Shaping a minibinder against a rat coronavirus protein

The target is the 12.7 kDa non-structural protein of rat coronavirus: MEIWHVSDARLRRTRDFGVTRLEDFCFQFNYIQPRVGYCRVPLKAWCSNQGKFAAQFTLKSCEKSGQEKVITSFTAYDKTVKKAVSKLVEEAVDFIIWRATYLERNV

The starting binder has 83 residues: MSKREKLRSQADLRLNYLEYKIREILASNGGNPDVEADVRLDENNRPRLRVIGDVDSPEVREAILDRIRSFYRQMETFERLIQ

Computed backbone of the complex, before any changes:
Amino acid sequence: MEIWHVSDARLRRTRDFGVTRLEDFCFQFNYIQPRVGYCRVPLKAWCSNQGKFAAQFTLKSCEKSGQEKVITSFTAYDKTVKKAVSKLVEEAVDFIIWRATYLERNV
Amino acid sequence: MSKREKLRSQADLRLNYLEYKIREILASNGGNPDVEADVRLDENNRPRLRVIGDVDSPEVREAILDRIRSFYRQMETFERLIQ
């Protein structure tokens, strides 16, 4: 079964779709500044539950060695780029806040 | 750390987050917050998710299923990132 993945797509970088909140949280929690991308979902891969646009962002931290560490990634879908990015930002911020609490409990 | 260990570690992280989000959905809809999820790697190093809980509303059930589908898509994306 072939599955379309947003990681296979050529992503356009977003600068104007409400990413400031995510940037602030990444800065506050010492993550690498986010590179949020988006693309149109190909019609042949589109289904009613995914929407027409996908947004993607990979959460990374910088280790003491200077090497980037991939923490996790986020993908969101919606009918417009603005809504897809907004959904992505809300999810990522929620995860960042949750992870901070989670790490405190599991130290 | 091996690819298998990285995938297991990521699955554990994402599973705990998934449980948090499912509990949030249930709390917002007056549902039972006692949802339990268990993750194991199958013979192909793919996570298997078991969710135990009772859900009264078709809308709540679909919201939870959407979260589970998102979990699997995110795990696939992560696997591609770590080669």

The target's site combines a helical face, bearing acidic Glu91 and Asp94 and aromatic Phe95, Trp98 and Tyr102, with a strand from Val70 to Tyr77 and a patch from His5 to Asp8. The binder meets it with its first helix (contact positions 10 to 24) and its second (67 onward). All structures and binding effects here are inferred by computation, not observed.

Each variant is built on the template, the best design so far. Residues belong to the binder unless assigned to the target.

What does Arg14His/Arg67Ala/Gln74His/Met75Ala do? Arg14 hydrogen-bonds to target Thr72 and Ser73, Arg67 forms a salt bridge with target Glu91, Gln74 grazes the strand, and Met75 has no lasting contact. The modelled interface deteriorates sharply, leaving no reliable placement. Losing the salt bridge may contribute, but the four substitutions cannot be separated.

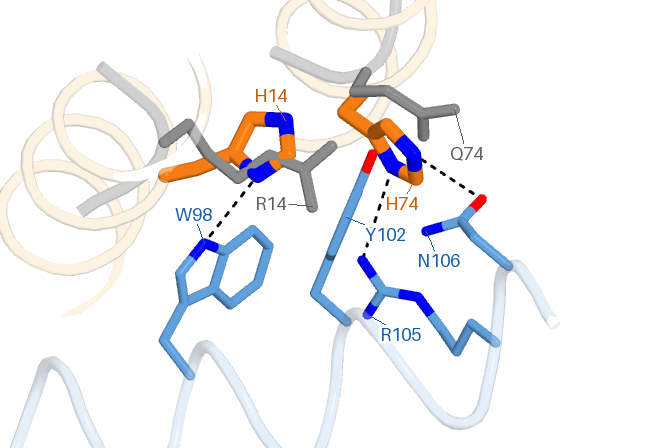
Arg14His and Gln74His with target Trp98 and Tyr102; old side chains are gray, new ones orange and target residues blue. Each close-up shows one of several predicted models, with close polar atoms joined by dashes; the text counts only contacts that most of the models share.

How does Tyr17Phe/Leu81Val fare? Tyr17 hydrogen-bonds to target Glu91 and lies against target Phe95 and Trp98, while Leu81 brushes target Thr58 and Ser73. This variant is expected to be a much weaker binder. Its position is uncertain, so contacts cannot show whether the missing hydroxyl or the shorter residue 81 matters.

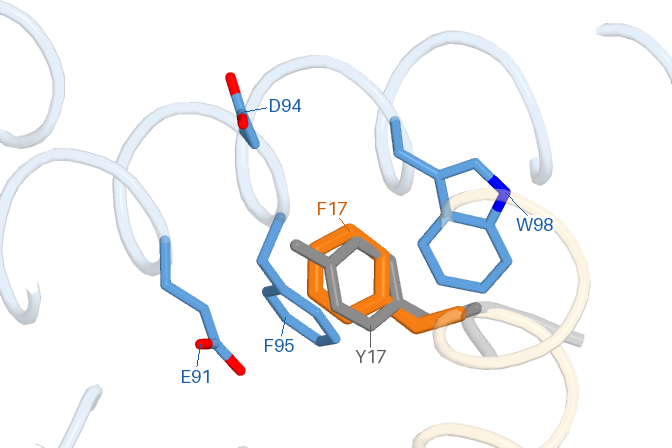
Tyr17Phe with target Glu91, Asp94, Phe95 and Trp98.

What about Arg14Met/Phe78Val, which replaces the arginine bonded to the strand and a ring resting on target Val70? The modelled interface improves, and this becomes the template. Met14 nestles against target Thr72 and Phe95, Val78 meets target Thr72, and Gln74 gains a hydrogen bond to the backbone of target Ser73. Flexible, nonpolar methionine plausibly suits this junction of strand and helix.

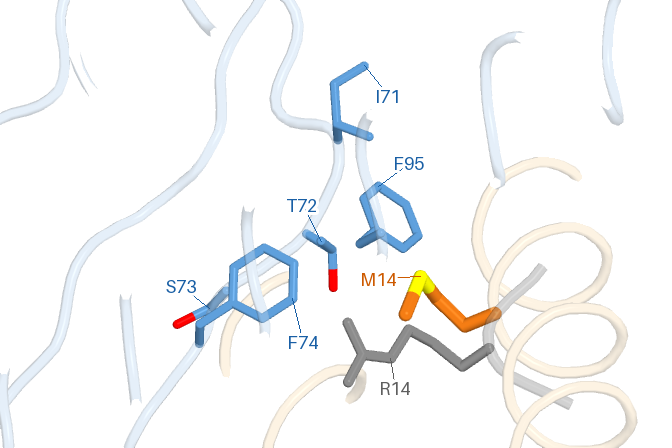
Arg14Met with target Thr72, Ser73 and Phe95.

What follows from Leu13Ile/Tyr20Phe/Arg67Gly/Gln74Leu? Leu13 and Tyr20 both touch target Trp98, Arg67 pairs with target Glu91, and Gln74 bonds to the strand. The set is predicted to diminish binding greatly, and no dependable arrangement emerges. Glycine may loosen the second helix, and leucine's side chain cannot hydrogen-bond.

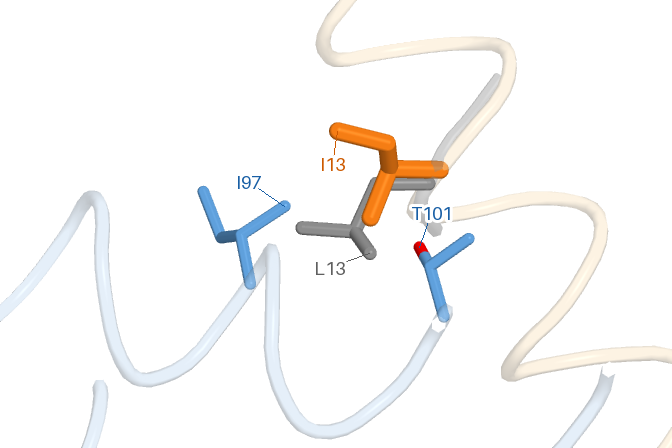
Leu13Ile with target Ile97 and Thr101.

How does Leu13Tyr/Met14Leu/Arg67Asn/Val78Tyr compare? Leu13 and Met14 share target Phe95, Val78 touches target Thr72, and Arg67 supplies its salt bridge. The modelled interface deteriorates badly and loses definition. Crowding at 13 or the missing charge at 67 could be responsible.

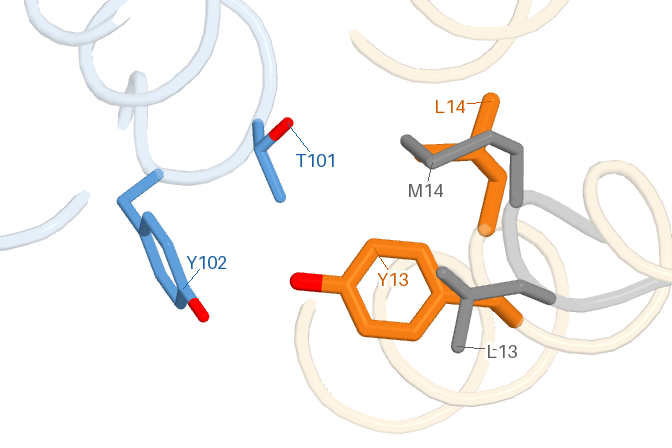
Leu13Tyr and Met14Leu with target Thr101 and Tyr102.

What happens with Arg67Met/Gln74Thr/Val78Phe/Leu81Tyr, all on the second helix? In order, the old residues contact target Glu91, Ser73, Thr72, and both Thr58 and Val70. These substitutions are predicted to diminish binding severely, and the binder cannot be placed with confidence. The missing salt bridge or extra bulk beside the strand may be the cause.

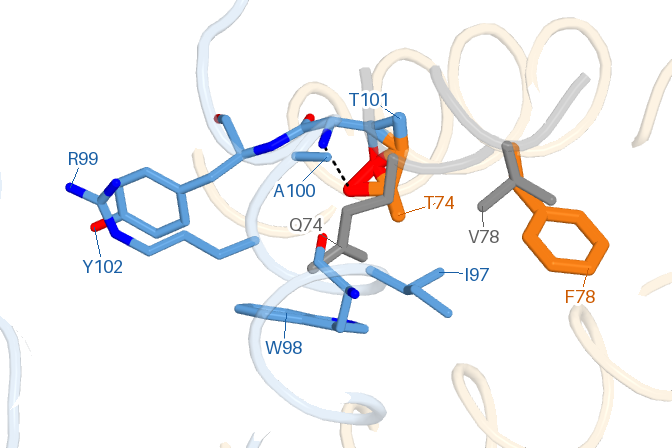
Gln74Thr and Val78Phe with target Trp98 and Tyr102.

And Met14Pro/Tyr17Ala/Lys21Asn/Arg67His? Met14 and Tyr17 cover target Phe95, while Lys21 and Arg67 pair with target Asp94 and Glu91, respectively. A far weaker binder is expected, with no settled orientation. Proline probably disturbs the helix, while the other substitutions strip away a ring and positive charge.

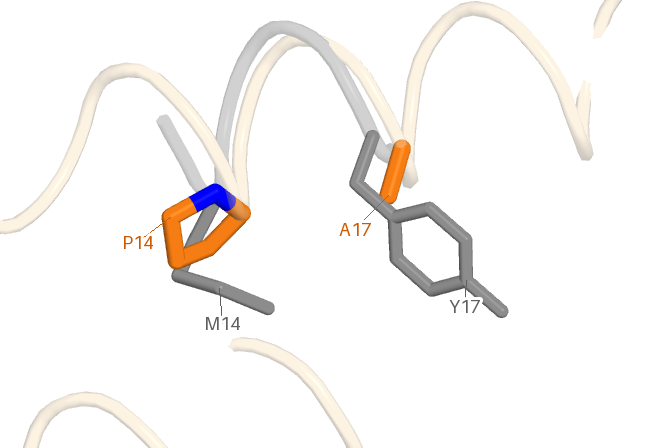
Tyr17Ala and Met14Pro, with no target residue near enough to draw.

Where does Met14Trp/Asn16Val/Tyr17Leu/Thr77Gln lead? The first three old residues lie along the target's aromatic face, and Thr77 touches target Ser73. The modelled interface deteriorates greatly, leaving no trustworthy contacts. Tryptophan may be too large at 14, and leucine may substitute poorly for the ring at 17.

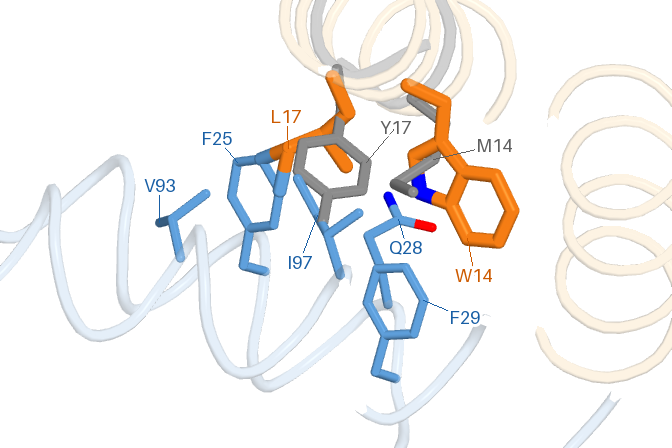
Tyr17Leu and Met14Trp with target Phe25, Phe29 and Ile97.

What does Asn16Glu/Arg67Ala bring, given that Asn16 touches target Trp98 and Tyr102 and Arg67 pairs with target Glu91? It is expected to be a weaker binder. Glu16 keeps both aromatic neighbours, but Ala67 makes no lasting contact, and Tyr17 also loses its hold on target Glu91. Although Ser70 gains a hydrogen bond there, the lost salt bridge seems the likelier cause.

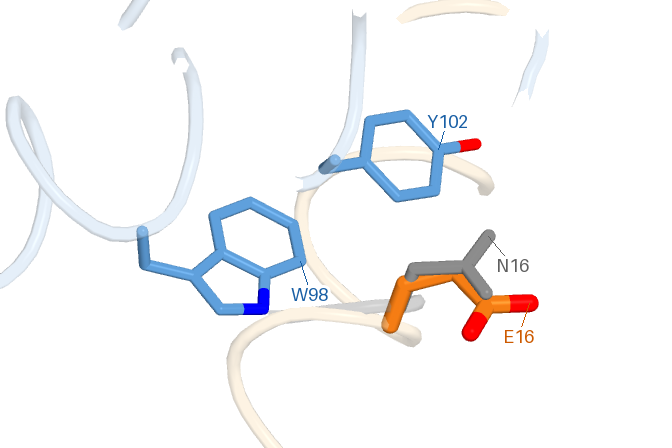
Asn16Glu with target Trp98 and Tyr102.

How about Asn16Glu/Tyr17Phe/Glu24Arg/Val78Tyr? Asn16 touches the target's aromatic face, Tyr17 bonds to target Glu91, Glu24 sits near the like charge of target Asp94, and Val78 meets target Thr72. The combination is predicted to boost binding and becomes the template. Arg24 forms a salt bridge with target Asp94, Phe17 lies across target Glu91, Asp94, Phe95 and Trp98, Glu16 keeps its neighbours, and Tyr78 rests on target Val70. Turning repulsion into attraction probably helps, though no variant isolates it. The other three substitutions each appeared in a losing set, so context matters.

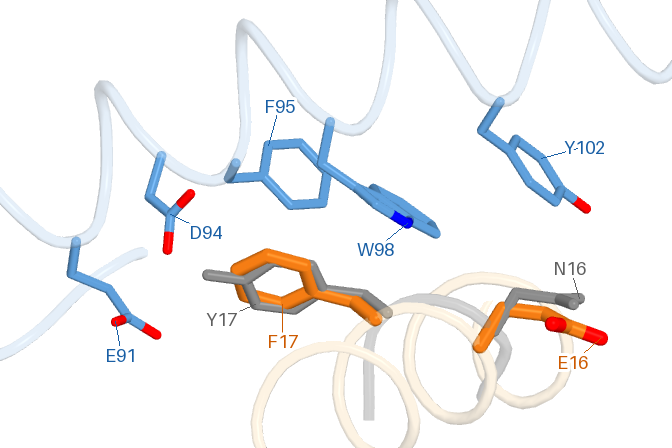
Tyr17Phe and Asn16Glu with target Glu91, Phe95, Trp98 and Tyr102.

What comes of Phe17Ile/Tyr20Phe? Both old rings touch target Trp98, and Tyr20 hydrogen-bonds to target Asp94. The modelled interface deteriorates steeply and becomes ill defined. Branched isoleucine may cover the helical face poorly, and the hydroxyl at 20 could also matter.

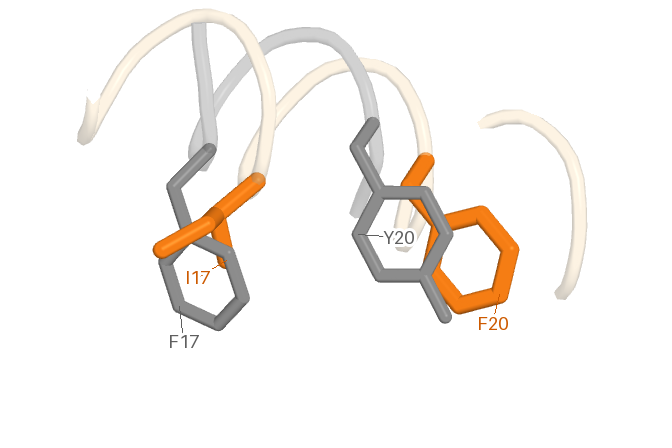
Phe17Ile and Tyr20Phe, with no target residue near enough to draw.

How does Leu13Glu/Phe17Leu/Arg24Tyr/Arg80Tyr perform? Leu13 and Phe17 lean on target Trp98, while Arg24 and Arg80 pair with target Asp94 and Asp8. Expect a much weaker binder, with no clear placement. Putting charge against aromatic rings while removing two salt bridges is a plausible explanation.

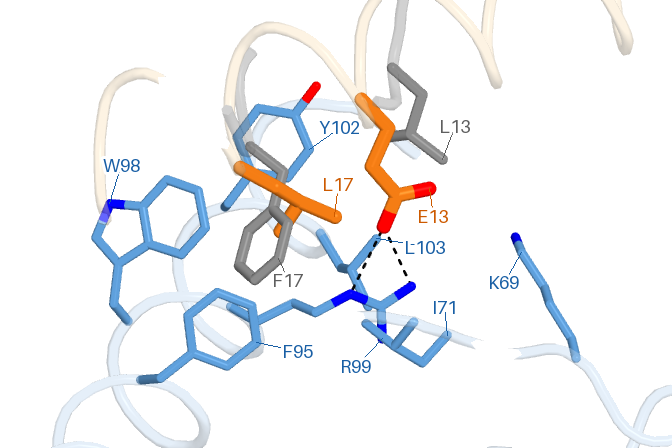
Phe17Leu and Leu13Glu with target Phe95, Trp98 and Tyr102.

What about Thr77Asn/Arg80Asn, where Thr77 touches target Ser73 and Arg80 meets target His5 and Asp8? Predicted binding is essentially unchanged, and the template stays. Asn80 makes no lasting contact, but Asn77 hydrogen-bonds to target Thr75, which Arg73 now touches too. Gains and losses may cancel.

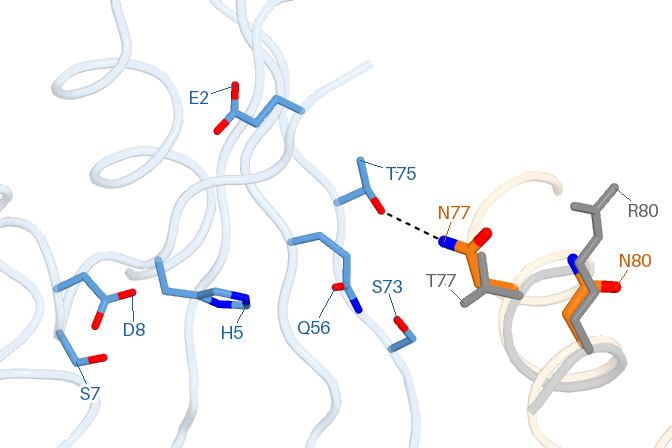
Thr77Asn and Arg80Asn with target His5, Asp8, Ser73 and Thr75.

What does Gln74Asn/Thr77Ser do? Gln74 skims target Ser73, Phe74 and Glu91, and Thr77 rests on target Ser73. The modelled interface improves, giving a new template. Asn74 lies against target Ser73 and Phe74 and hydrogen-bonds to target Thr75 (backbone and side chain) and Glu91. Ser70 also bonds to target Glu91, while Ser77 only grazes the surface. The shorter amide seems well placed to link strand and helix, perhaps with serine making room.

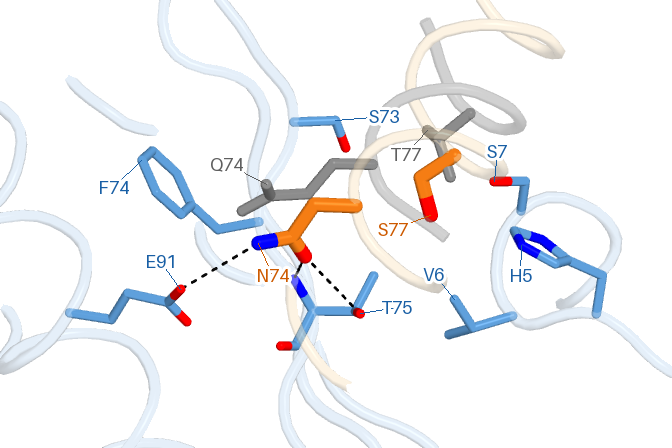
Gln74Asn and Thr77Ser with target Ser73, Phe74, Thr75 and Glu91.

And Ser70Arg/Arg80Leu? Ser70 bonds to target Glu91, and Arg80 contacts target His5 and Asp8. The pair is predicted to diminish binding greatly, leaving the arrangement uncertain. Since Arg80 was replaced earlier without net cost, crowding at 70 is a reasonable suspect, though leucine may also suit the polar patch poorly.

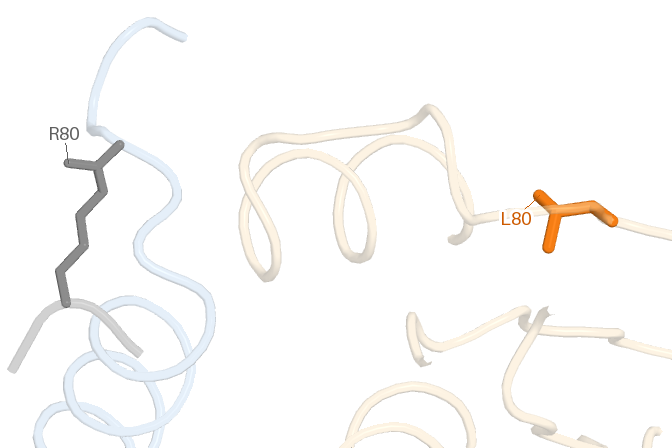
Arg80Leu, with no target residue near enough to draw.

How does Asn74Gln/Ser77Pro compare, with Asn74 bonded to target Thr75 and Glu91 and Ser77 brushing the strand? A far weaker binder is expected. The binder shifts, Gln74 keeps only a contact with target Phe74, and Pro77 grazes target Gln56. The longer amide probably misses its hydrogen-bond partners, and proline may distort the helix.

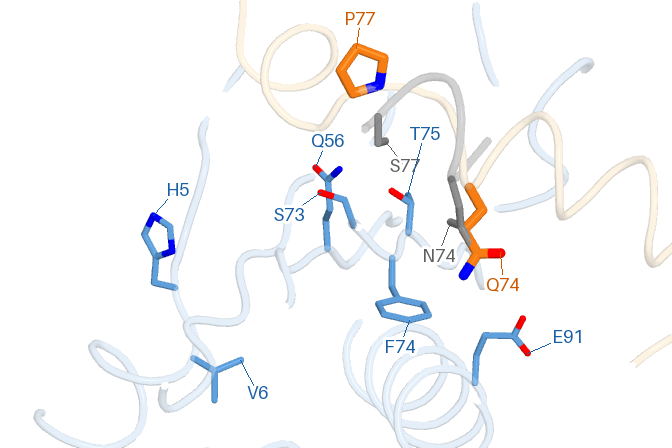
Asn74Gln and Ser77Pro with target Gln56, Phe74, Thr75 and Glu91.

What follows from Phe17Val/Asn74His? Phe17 covers the target's helical face, and Asn74 links that face to the strand. The modelled interface deteriorates drastically, with no reliable placement. Valine is probably too small to replace the ring, and histidine may not reproduce asparagine's bonds.

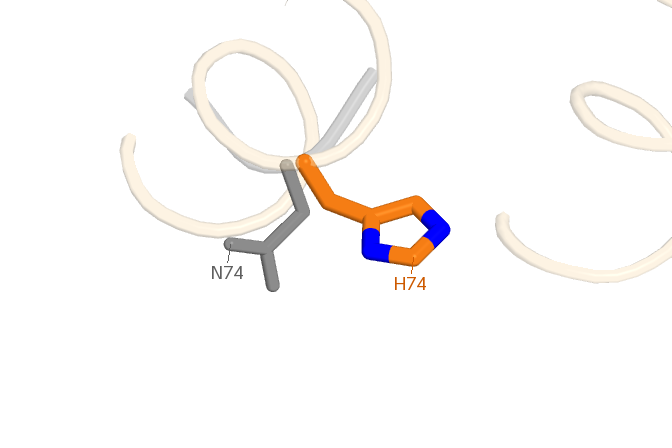
Asn74His, with no target residue near enough to draw.

How does Tyr20Val/Tyr78Met fare, replacing rings that touch target Trp98 and Val70? It is predicted to diminish binding sharply. Val20 still meets target Trp98, and Met78 spreads over target Val70, Thr72 and Ser73, but Ser70 and Asn74 lose their bonds to target Glu91. The local contacts do not explain the drop; those more distant losses might.

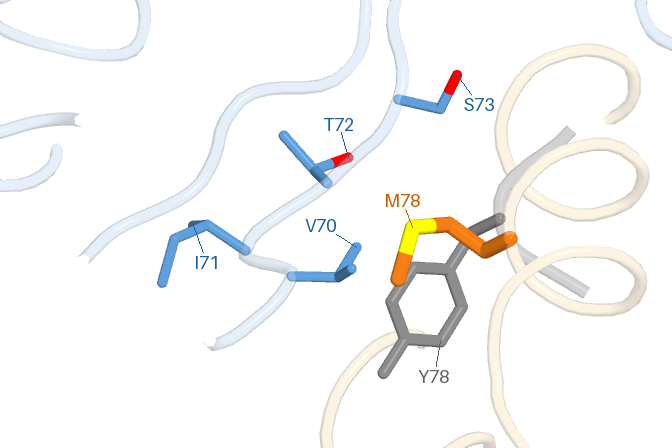
Tyr78Met with target Val70, Thr72 and Ser73.

The best design carries Arg14Met/Asn16Glu/Tyr17Phe/Glu24Arg/Gln74Asn/Thr77Ser/Phe78Tyr and is expected to be a far stronger binder than the start: MSKREKLRSQADLMLEFLEYKIRRILASNGGNPDVEADVRLDENNRPRLRVIGDVDSPEVREAILDRIRSFYRNMESYERLIQ

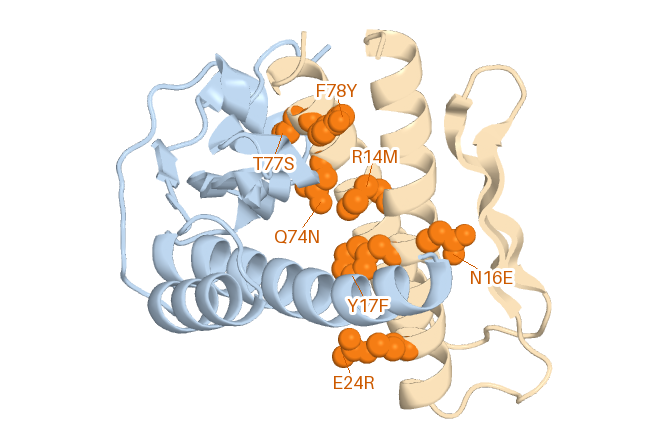
The final complex, with the target pale blue, the binder pale orange and substituted side chains as orange spheres.

On the first helix, the predictions favor nonpolar Leu13 and Met14 and aromatic rings at 17 and 20 over target Phe95, Trp98 and Tyr102. They also favor positive charges facing the target's acids: Lys21 and Arg24 toward Asp94 and, from the second helix, Arg67 toward Glu91. Along the target's strand, Gln10 and Asn74 supply hydrogen bonds, with small serines at 70 and 77 nearby, while Tyr78 and Leu81 cover target Val70 and Thr58. Arg80 appears more replaceable.

The predictions argue against removing Arg67, placing a nonaromatic residue at 17, or putting proline in either helix. Every variant that does so fares worse, although each also carries other substitutions.